Designing a nanobody against a Croceicoccus cupin

The target is a protein from Croceicoccus that belongs to the cupins, a family built around a small beta barrel.

Target sequence: MVVVSESDVMVREPPPHGAIGMSTAYRISDAAPQPRTMEFRRRVLDVGAAIGEHPISHDEVYYVTAGEGVVISDGVEAALKPGMAAYLYEGAVVGMRQTGDAPLSIIIAYPVAAK

The site combines strands and loops. The target's strands contribute V70, E77, A78, A79, R97 and Q98, while its loops contribute I20, G21, the stretch from V47 to E53, and T99 to D101. The surface therefore mixes small nonpolar side chains, charged groups and accessible backbone.

The binder is a nanobody with this starting sequence: QVQLQESGGGLVQAGGSLRLSCAVSGISSSSLNMYWYRQAPGKQRELVAIITRKGVTNYADSAKGRFTISRDNTKNTVYLQMDNLKPEDTAVYYCNASLGFSFYWGQGTQVTVSS

Predicted structure:
Amino acid sequence: MVVVSESDVMVREPPPHGAIGMSTAYRISDAAPQPRTMEFRRRVLDVGAAIGEHPISHDEVYYVTAGEGVVISDGVEAALKPGMAAYLYEGAVVGMRQTGDAPLSIIIAYPVAAK
Amino acid sequence: QVQLQESGGGLVQAGGSLRLSCAVSGISSSSLNMYWYRQAPGKQRELVAIITRKGVTNYADSAKGRFTISRDNTKNTVYLQMDNLKPEDTAVYYCNASLGFSFYWGQGTQVTVSS
């Protein structure tokens, strides 16, 4: 069992995939030793920030814990607010925009191949 | 009935400038988060610039220092000033807006930058 405080894995960085603005990443599953079969992260997008649209190579979940955003999947937009999640399918072109007046906090979870 | 209409595209030589306009009707543009996207043939659509309803602006790395997004509330219009244009900026440019669960797209305007 590995117990992680997210404050120990905090990184200030731009959102991934040719993104706009800044974010705070909490790479929670990085504290788990290899091999592992899933990733679990929290990311806070600043006001006016976005994750760039990119193809995904695995199924993936975005779950909103605070703030508001828009998820994009294959050009189709959907609004998310706290308690909502998007289940995203391998092969989709996916992005995420922060849209409310406060930063957007999302949990990101996806499977990985064991190493 | 919210509508977005782009204008100001055209053919320009490398190093030149264009100003794109996105005229908003049916709502005050100050109520909207406004976005400029572009898509070149055979490429993924990319987010270029953001202006939030609070006036926060952000840019993609490819646009920083060359492009400026702005809002004129008296004309109900959002602008993209594009300076020092490069052939790589050739694309159809779209304005996009979001408000809550509603999404609005313009028809697009072609920008062609010749070398």

Residues are numbered sequentially along each chain, without an antibody numbering scheme. All structures and binding outcomes here are computed predictions, and none comes from an experiment.

In the starting model, the binder's CDR1 meets target R97 and T99, its CDR2 covers the loops around target I20 and G48 and reaches D101, and its CDR3 lies over target V70 and E77 to A79. The framework also takes part, notably through binder Y37, R45, L47 and W105. Each variant is made from, and compared with, the best design so far, called the parent.

1. Due to the swaps N58H and Y59K in CDR2, the predicted interaction is severely undermined. In the parent, binder N58 rests against target I20 and G21 and hydrogen bonds to the backbone of G48, while binder Y59 only grazes I20. The variant cannot be placed reliably on the target, so its contacts are unknown. Histidine may fail to reproduce the geometry of the small amide, but the new lysine could also contribute. The parent is kept.

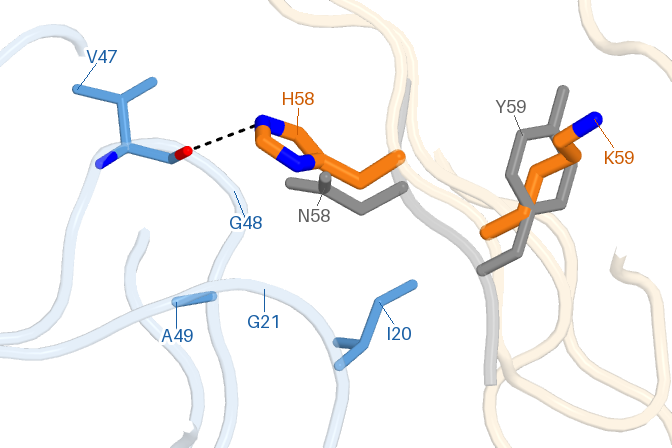
N58H and Y59K beside target I20, G21 and G48, with old side chains in gray, new ones in orange and target residues in blue. Throughout, dashed lines are the polar contacts of just the one model drawn; the description keeps to bonds found in a majority of the models.

2. With Y35D in CDR1 and F101D in CDR3, the modelled hold of the binder on the target loosens greatly. Binder Y35 originally lies against target R97, and binder F101 against target A79 and K81. Aspartates might seem good partners for those basic residues, yet no dependable binding mode emerges. One possible reason is that a short carboxylate covers little surface and is costly to strip of water. Neither swap is retained.

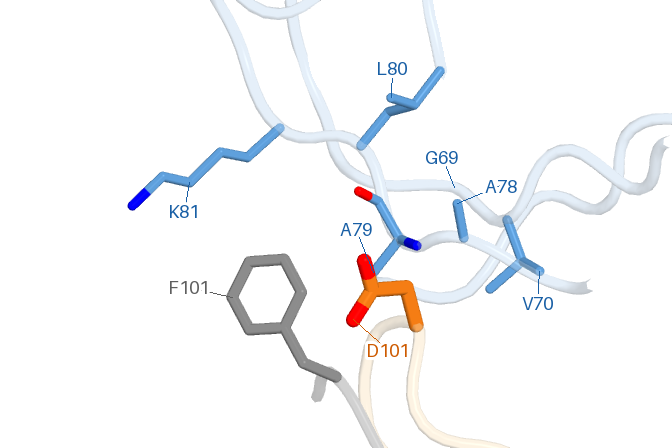
F101D, with the variant laid onto the parent's pose, near target V70, A79 and K81.

3. If the binder takes on I50F and R53N in CDR2, its engagement with the target is predicted to be badly impaired. In the parent, I50 sits against target I20 and G48, and R53 forms a salt bridge with target D101. Asparagine cannot supply that charge, and a rigid ring at position 50 may crowd the target's loops. Both explanations are inferences, since the variant's placement is uncertain. The parent stays.

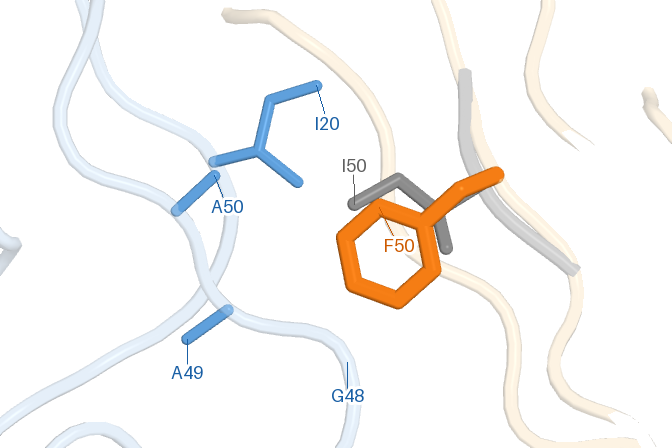
I50F, superimposed on the parent's pose, beside target I20, G48, A49 and A50.

4. Bearing Y35W in CDR1 and I50M in CDR2, the binder is predicted to bind the target more strongly. Binder W35 keeps the tyrosine's contact with target R97 and extends to G48 and A50, while binder M50 retains target G48 but leaves I20. Nearby, binder Y37 now also leans on target R97. The hydrogen bonds from binder N33 to the target T99 backbone and from binder N96 to target E77 disappear, as does the contact of binder A60 with target I20. The broad indole plausibly suits this patch of small residues, with flexible methionine making room, although neither swap is tested alone. This variant becomes the parent.

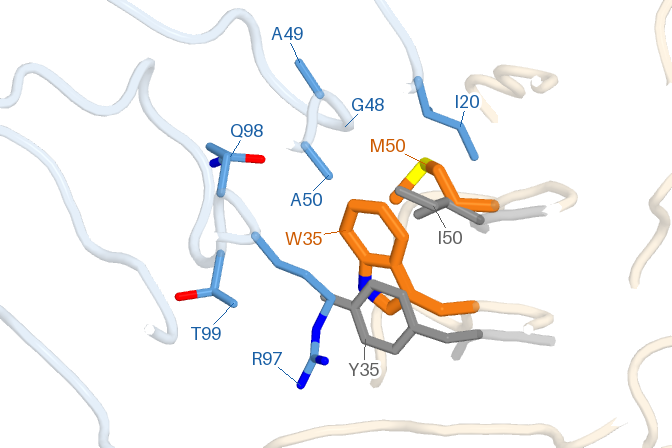
Y35W and I50M among target I20, G48, A50 and R97.

5. Against the target, the Y59T variant is predicted to perform about on par with the parent. Tyrosine and threonine at this CDR2 position both merely brush target I20, which suggests that the ring contributes little to the interface. The swap is not carried forward.

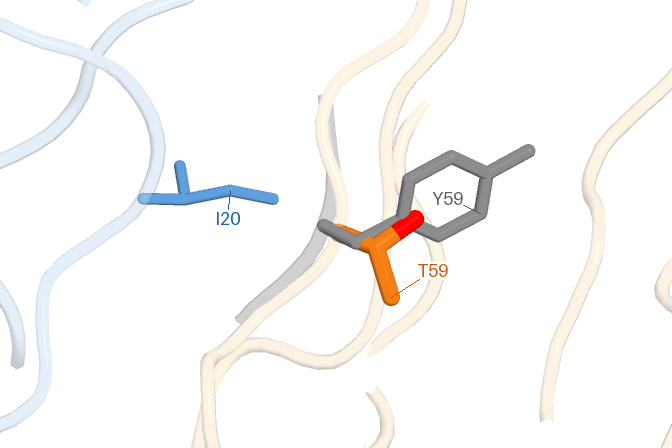
Y59T next to target I20.

6. S98F in CDR3 is strongly unfavorable for predicted binding. The serine makes only glancing contact with target V70, R97 and T99, whereas phenylalanine presses against V70, A79 and T99. Binder N33 also regains its hydrogen bond to the target T99 backbone. However, binder W35 trades target G48 and A50 for T99, and binder F103 loses target A79. The added ring seems to win its contacts by displacing well-seated neighbors. S98 stays.

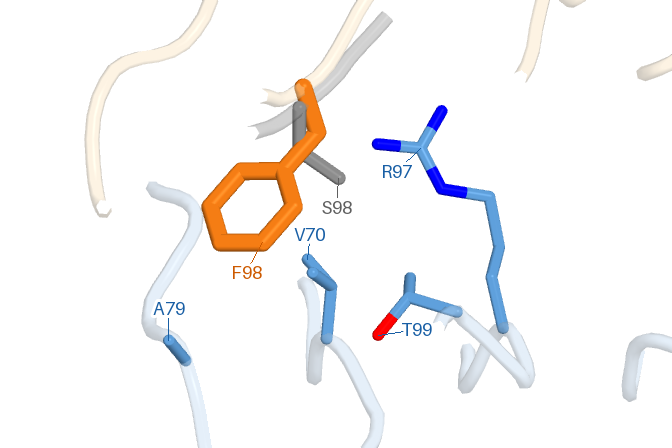
S98F amid target V70, A79, R97 and T99.

7. Due to G100F in CDR3, the computed interaction is undermined. The ring finds no new partner and, like the glycine, hardly reaches target A79, so the contacts do not explain the decline. Glycine may allow a loop shape that phenylalanine disfavors. The parent is unchanged.

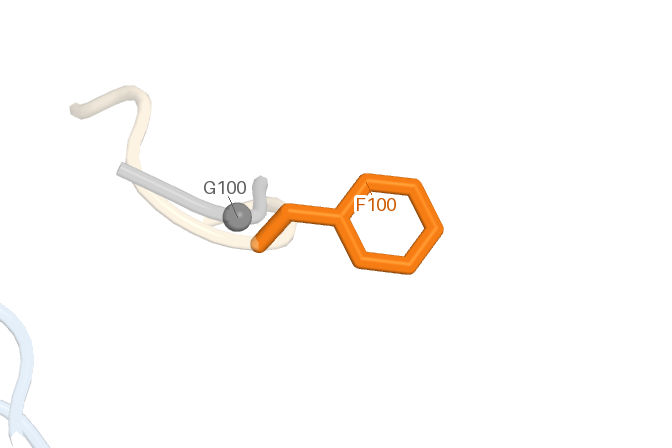
G100F, with no target residue close enough to be drawn.

8. With N96L, S98A and F101I in CDR3, the binder's predicted hold on the target loosens sharply. In the parent, binder N96 hydrogen bonds to target R97, binder S98 sits lightly beside that same arginine, and binder F101 rests on target A79 and K81. The variant yields no trustworthy pose. Removing polar groups next to a charged residue could be costly, but the effects of the swaps cannot be separated. All three are dropped.

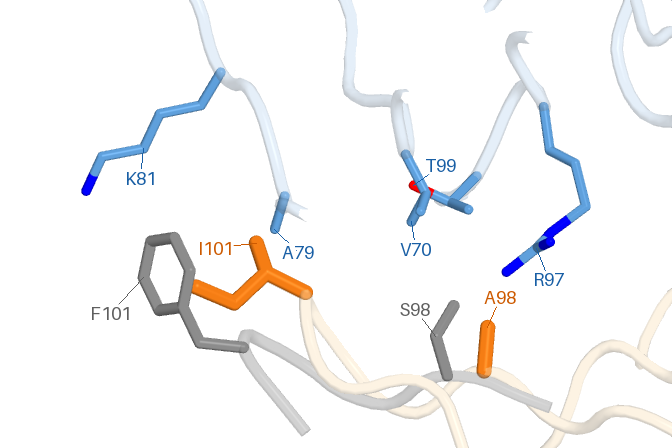
F101I and S98A, overlaid on the parent's pose, near target V70, A79, K81 and R97.

9. If the binder takes on F101S in CDR3, its engagement with the target is expected to be enhanced. The phenylalanine's packing against target A79 and K81 gives way to a faint touch on A79, so the contacts alone do not account for the gain. A small polar residue may sit more comfortably here, or leave the loop freer to settle. This variant is the new parent.

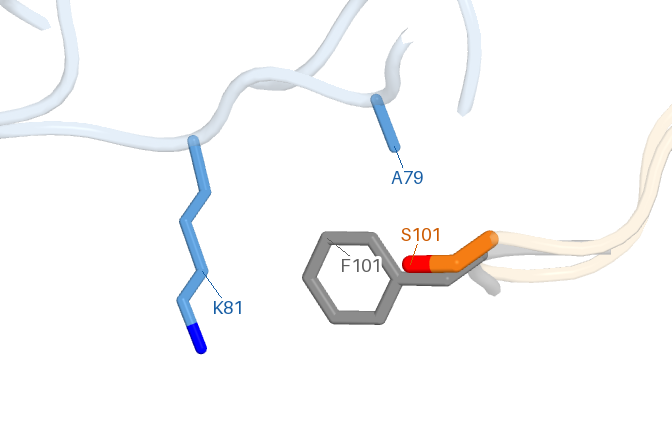
F101S beside target A79 and K81.

10. Bearing N58V in CDR2 and S98Y in CDR3, the binder is modelled to bind less strongly. Valine contacts target I20 and G48, but its side chain cannot make the asparagine's hydrogen bond to the G48 backbone. Binder Y98 lies against target V70, A79 and T99, much as phenylalanine did. Again binder N33 and W35 gain contact with target T99, while W35 loses target A50 and binder F103 loses target A79. Either the missing bond or the crowding could be responsible. The parent is kept.

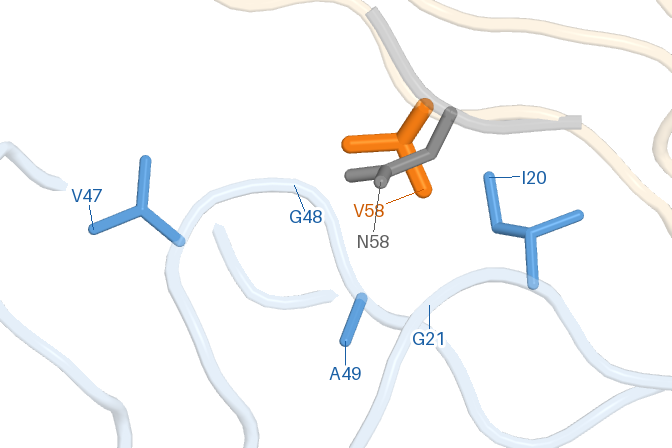
N58V near target I20, G21 and G48.

11. Against the target, the variant with N33Y, M50T and S101W performs far worse than the parent in the prediction. These swaps span all three CDRs. Beforehand, binder N33 skims target T99 and G100, binder M50 rests on target G48, and binder S101 just reaches target A79. Afterward, no reliable arrangement is found. The new rings may be too bulky, or threonine too short to replace methionine. None is adopted.

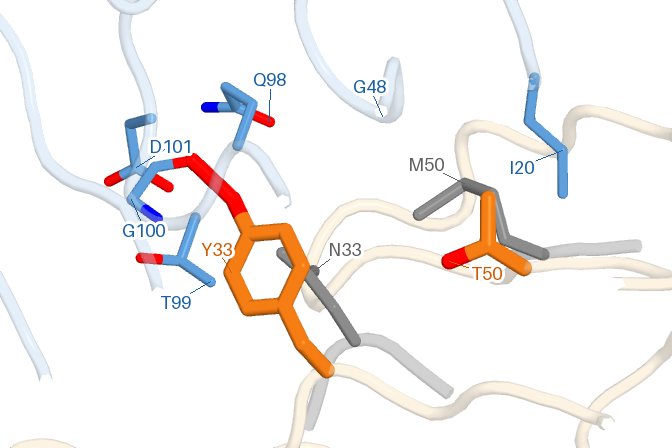
N33Y and M50T beside target I20, G48 and Q98 to D101.

12. The pairing of R53V in CDR2 with F103L in CDR3 is highly unfavorable for computed binding. Valine forfeits the salt bridge to target D101 and finds no lasting contact in its place. Leucine keeps target V70 and E77 but no longer covers A78 and A79 as the ring did. In the framework, binder Q44 and W105 lose their packing against target E53 and E77, respectively. Lost charge pairing and reduced strand coverage probably both matter, and the parent stays.

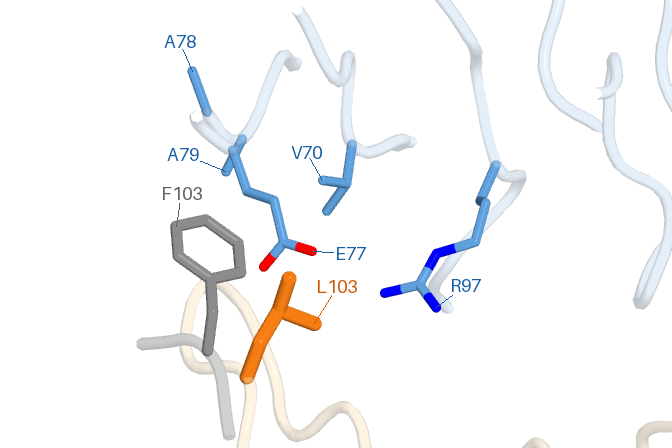
F103L over target V70, E77, A78 and A79.

13. Due to N33Q, Y59F and S101N, one in each CDR, the predicted interaction is reinforced. Where binder N33 only skimmed target T99 and G100, glutamine, longer by a methylene, hydrogen bonds to the backbone and side chain of target Q98. Binder F59 and N101 remain marginal to target I20 and A79, respectively. The longer reach of the amide is the most visible explanation, although no variant isolates it. All three swaps pass into the new parent.

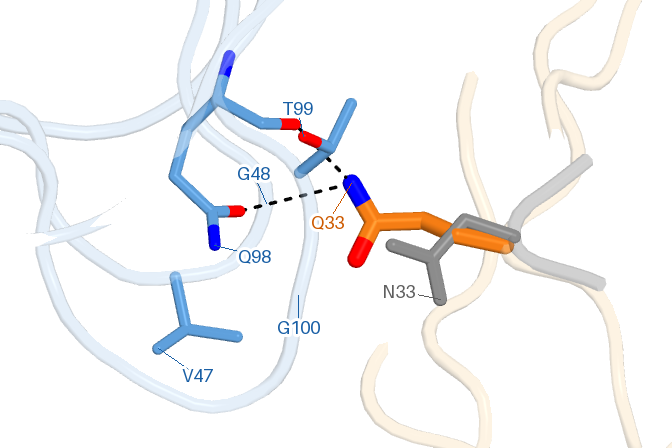
N33Q near target Q98, T99 and G100.

14. With N101F in CDR3, the modelled hold on the target loosens. Asparagine scarcely meets target A79, whereas the restored ring spreads over A79, L80, K81 and M84. Binder Q33 adds a hydrogen bond to the target G100 backbone, and binder R45 gains a salt bridge to target E77. However, R45 also approaches the like charge of target R97, and binder F103 loses target A79. Together with variant 9, this suggests that phenylalanine at 101 costs more than its extra packing returns. N101 stays.

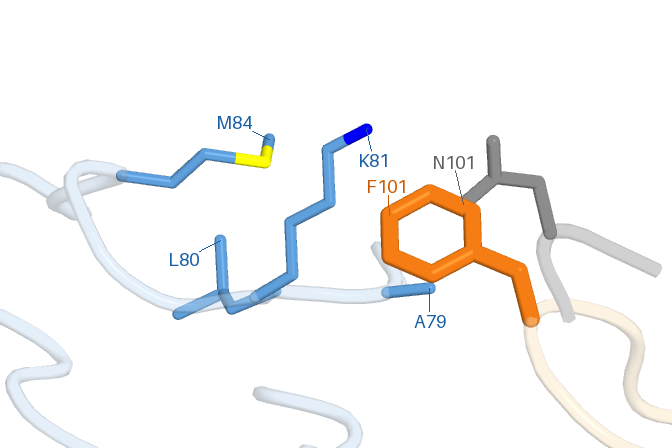
N101F, with the old binder laid onto the new pose, beside target A79, L80, K81 and M84.

15. If the binder takes on R53I and N58S in CDR2, its engagement is predicted to be greatly impaired. Isoleucine loses the salt bridge to target D101 and has no stable partner. Serine, shorter than asparagine, only brushes the loops around target I20 and G48 and misses the backbone hydrogen bond. Binder Q33 also loses its bond to the side chain of target Q98, and binder W35 its contact with target A49. The disturbance thus appears to spread from CDR2 into CDR1. The parent is retained.

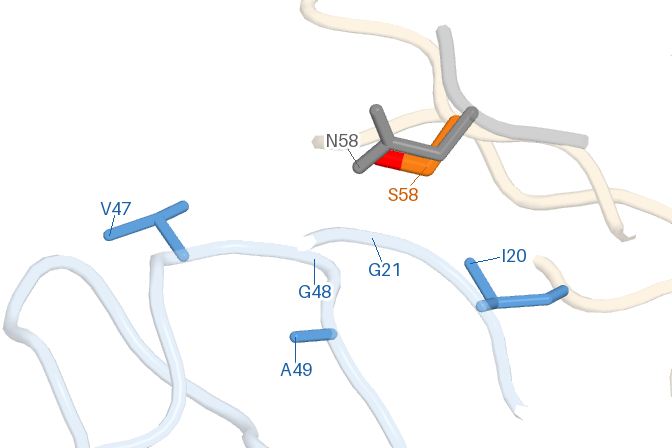
N58S beside target I20, G21, V47 and G48.

16. Bearing F103Y in CDR3, the binder is expected to bind the target less strongly. Tyrosine keeps target V70 and E77 and hydrogen bonds to the E77 backbone, but gives up A78 and A79. Binder R45 gains contacts with target E53 and E77, and binder L47 with target A50. Meanwhile, the hydrogen bonds from binder Q33 to the target Q98 backbone and from binder N96 to target R97 are lost. Accommodating the hydroxyl seems to shift the wider interface at a net cost. F103 stays.

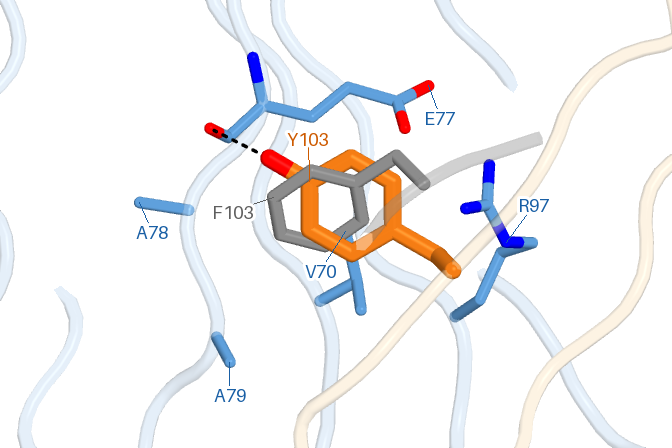
F103Y among target V70, E77, A78, A79 and R97.

17. Against the target, the variant with N58S in CDR2 and N101I and F103L in CDR3 is predicted to perform far worse than the parent. Binder S58 lacks the bond to target G48 and only grazes I20 and G21, while binder L103 retains just target V70. Binder I101 and S98 now settle against target A79 and T99, respectively, but binder Q33 loses the target Q98 backbone and binder W35 loses target A49. The new packing apparently cannot replace what the amide and ring supplied. The swaps are discarded.

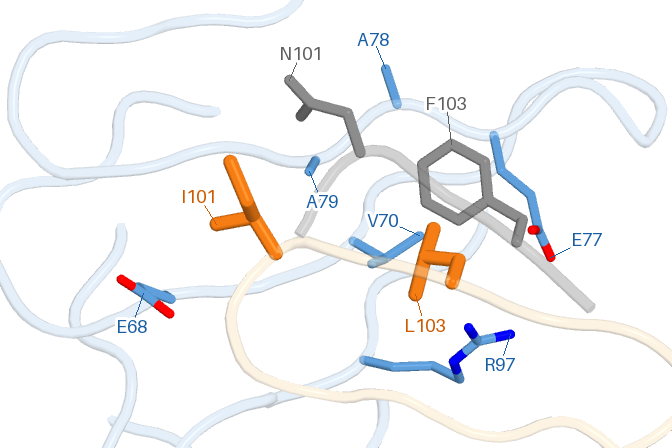
F103L and N101I near target V70, E77, A78 and A79.

18. The combination of N58S in CDR2 with S98T and F103Y in CDR3 is very unfavorable for predicted binding. Binder S58 contacts target I20 but again lacks the bond to G48. Binder T98 sits more firmly on target T99 than serine did, while binder Y103 keeps only target E77. A new hydrogen bond from binder Q33 to the target G100 backbone and a contact between binder L47 and target A50 do not appear to offset the losses. The parent stands.

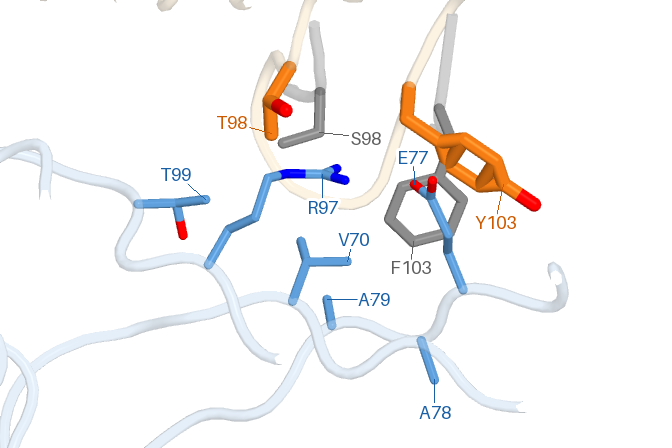
F103Y and S98T beside target V70, E77, A79 and T99.

The best design overall is variant 13, whose predicted binding is far better than that of the start and whose interface is modelled with confidence. It carries N33Q, Y35W, I50M, Y59F and F101N, the last reached by way of serine.

Final sequence: QVQLQESGGGLVQAGGSLRLSCAVSGISSSSLQMWWYRQAPGKQRELVAMITRKGVTNFADSAKGRFTISRDNTKNTVYLQMDNLKPEDTAVYYCNASLGNSFYWGQGTQVTVSS

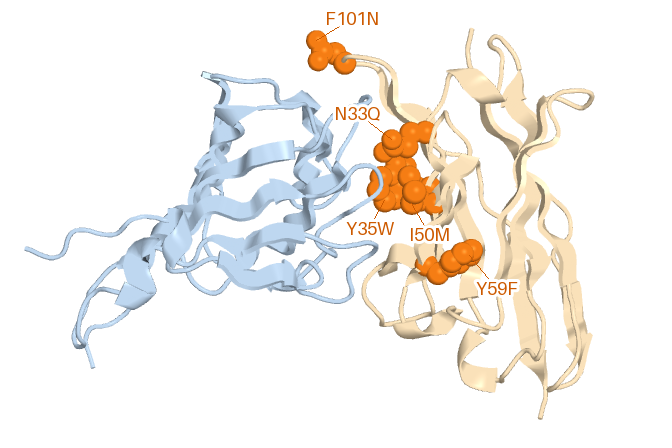
The whole final complex, with the target in pale blue, the binder in pale orange and the side chains that differ from the start as orange spheres.

For this target, the predictions favor aromatic packing surrounded by well-placed polar groups. Binder position 103 is best served by phenylalanine, which covers target V70 and E77 to A79. Tryptophan at 35, accompanied by methionine at 50, spans target G48 to A50 and R97. The favored polar pairings are binder Q33 with target Q98, binder N58 with the target G48 backbone, binder N96 with target R97, and a positive binder R53 with target D101. The framework contacts of Y37, Q44, R45, L47 and W105 complete the interface, although no swap tests them.

The predictions also favor restraint in the binder's CDR3, with serine at 98, glycine at 100 and a small polar residue at 101, while position 59 in CDR2 appears more forgiving. They disfavor aromatic bulk at 98, 100 or 101, a hydroxyl on the ring at 103, and combinations that remove R53 or N58. Above all, they argue against adding contacts at the expense of those already well placed.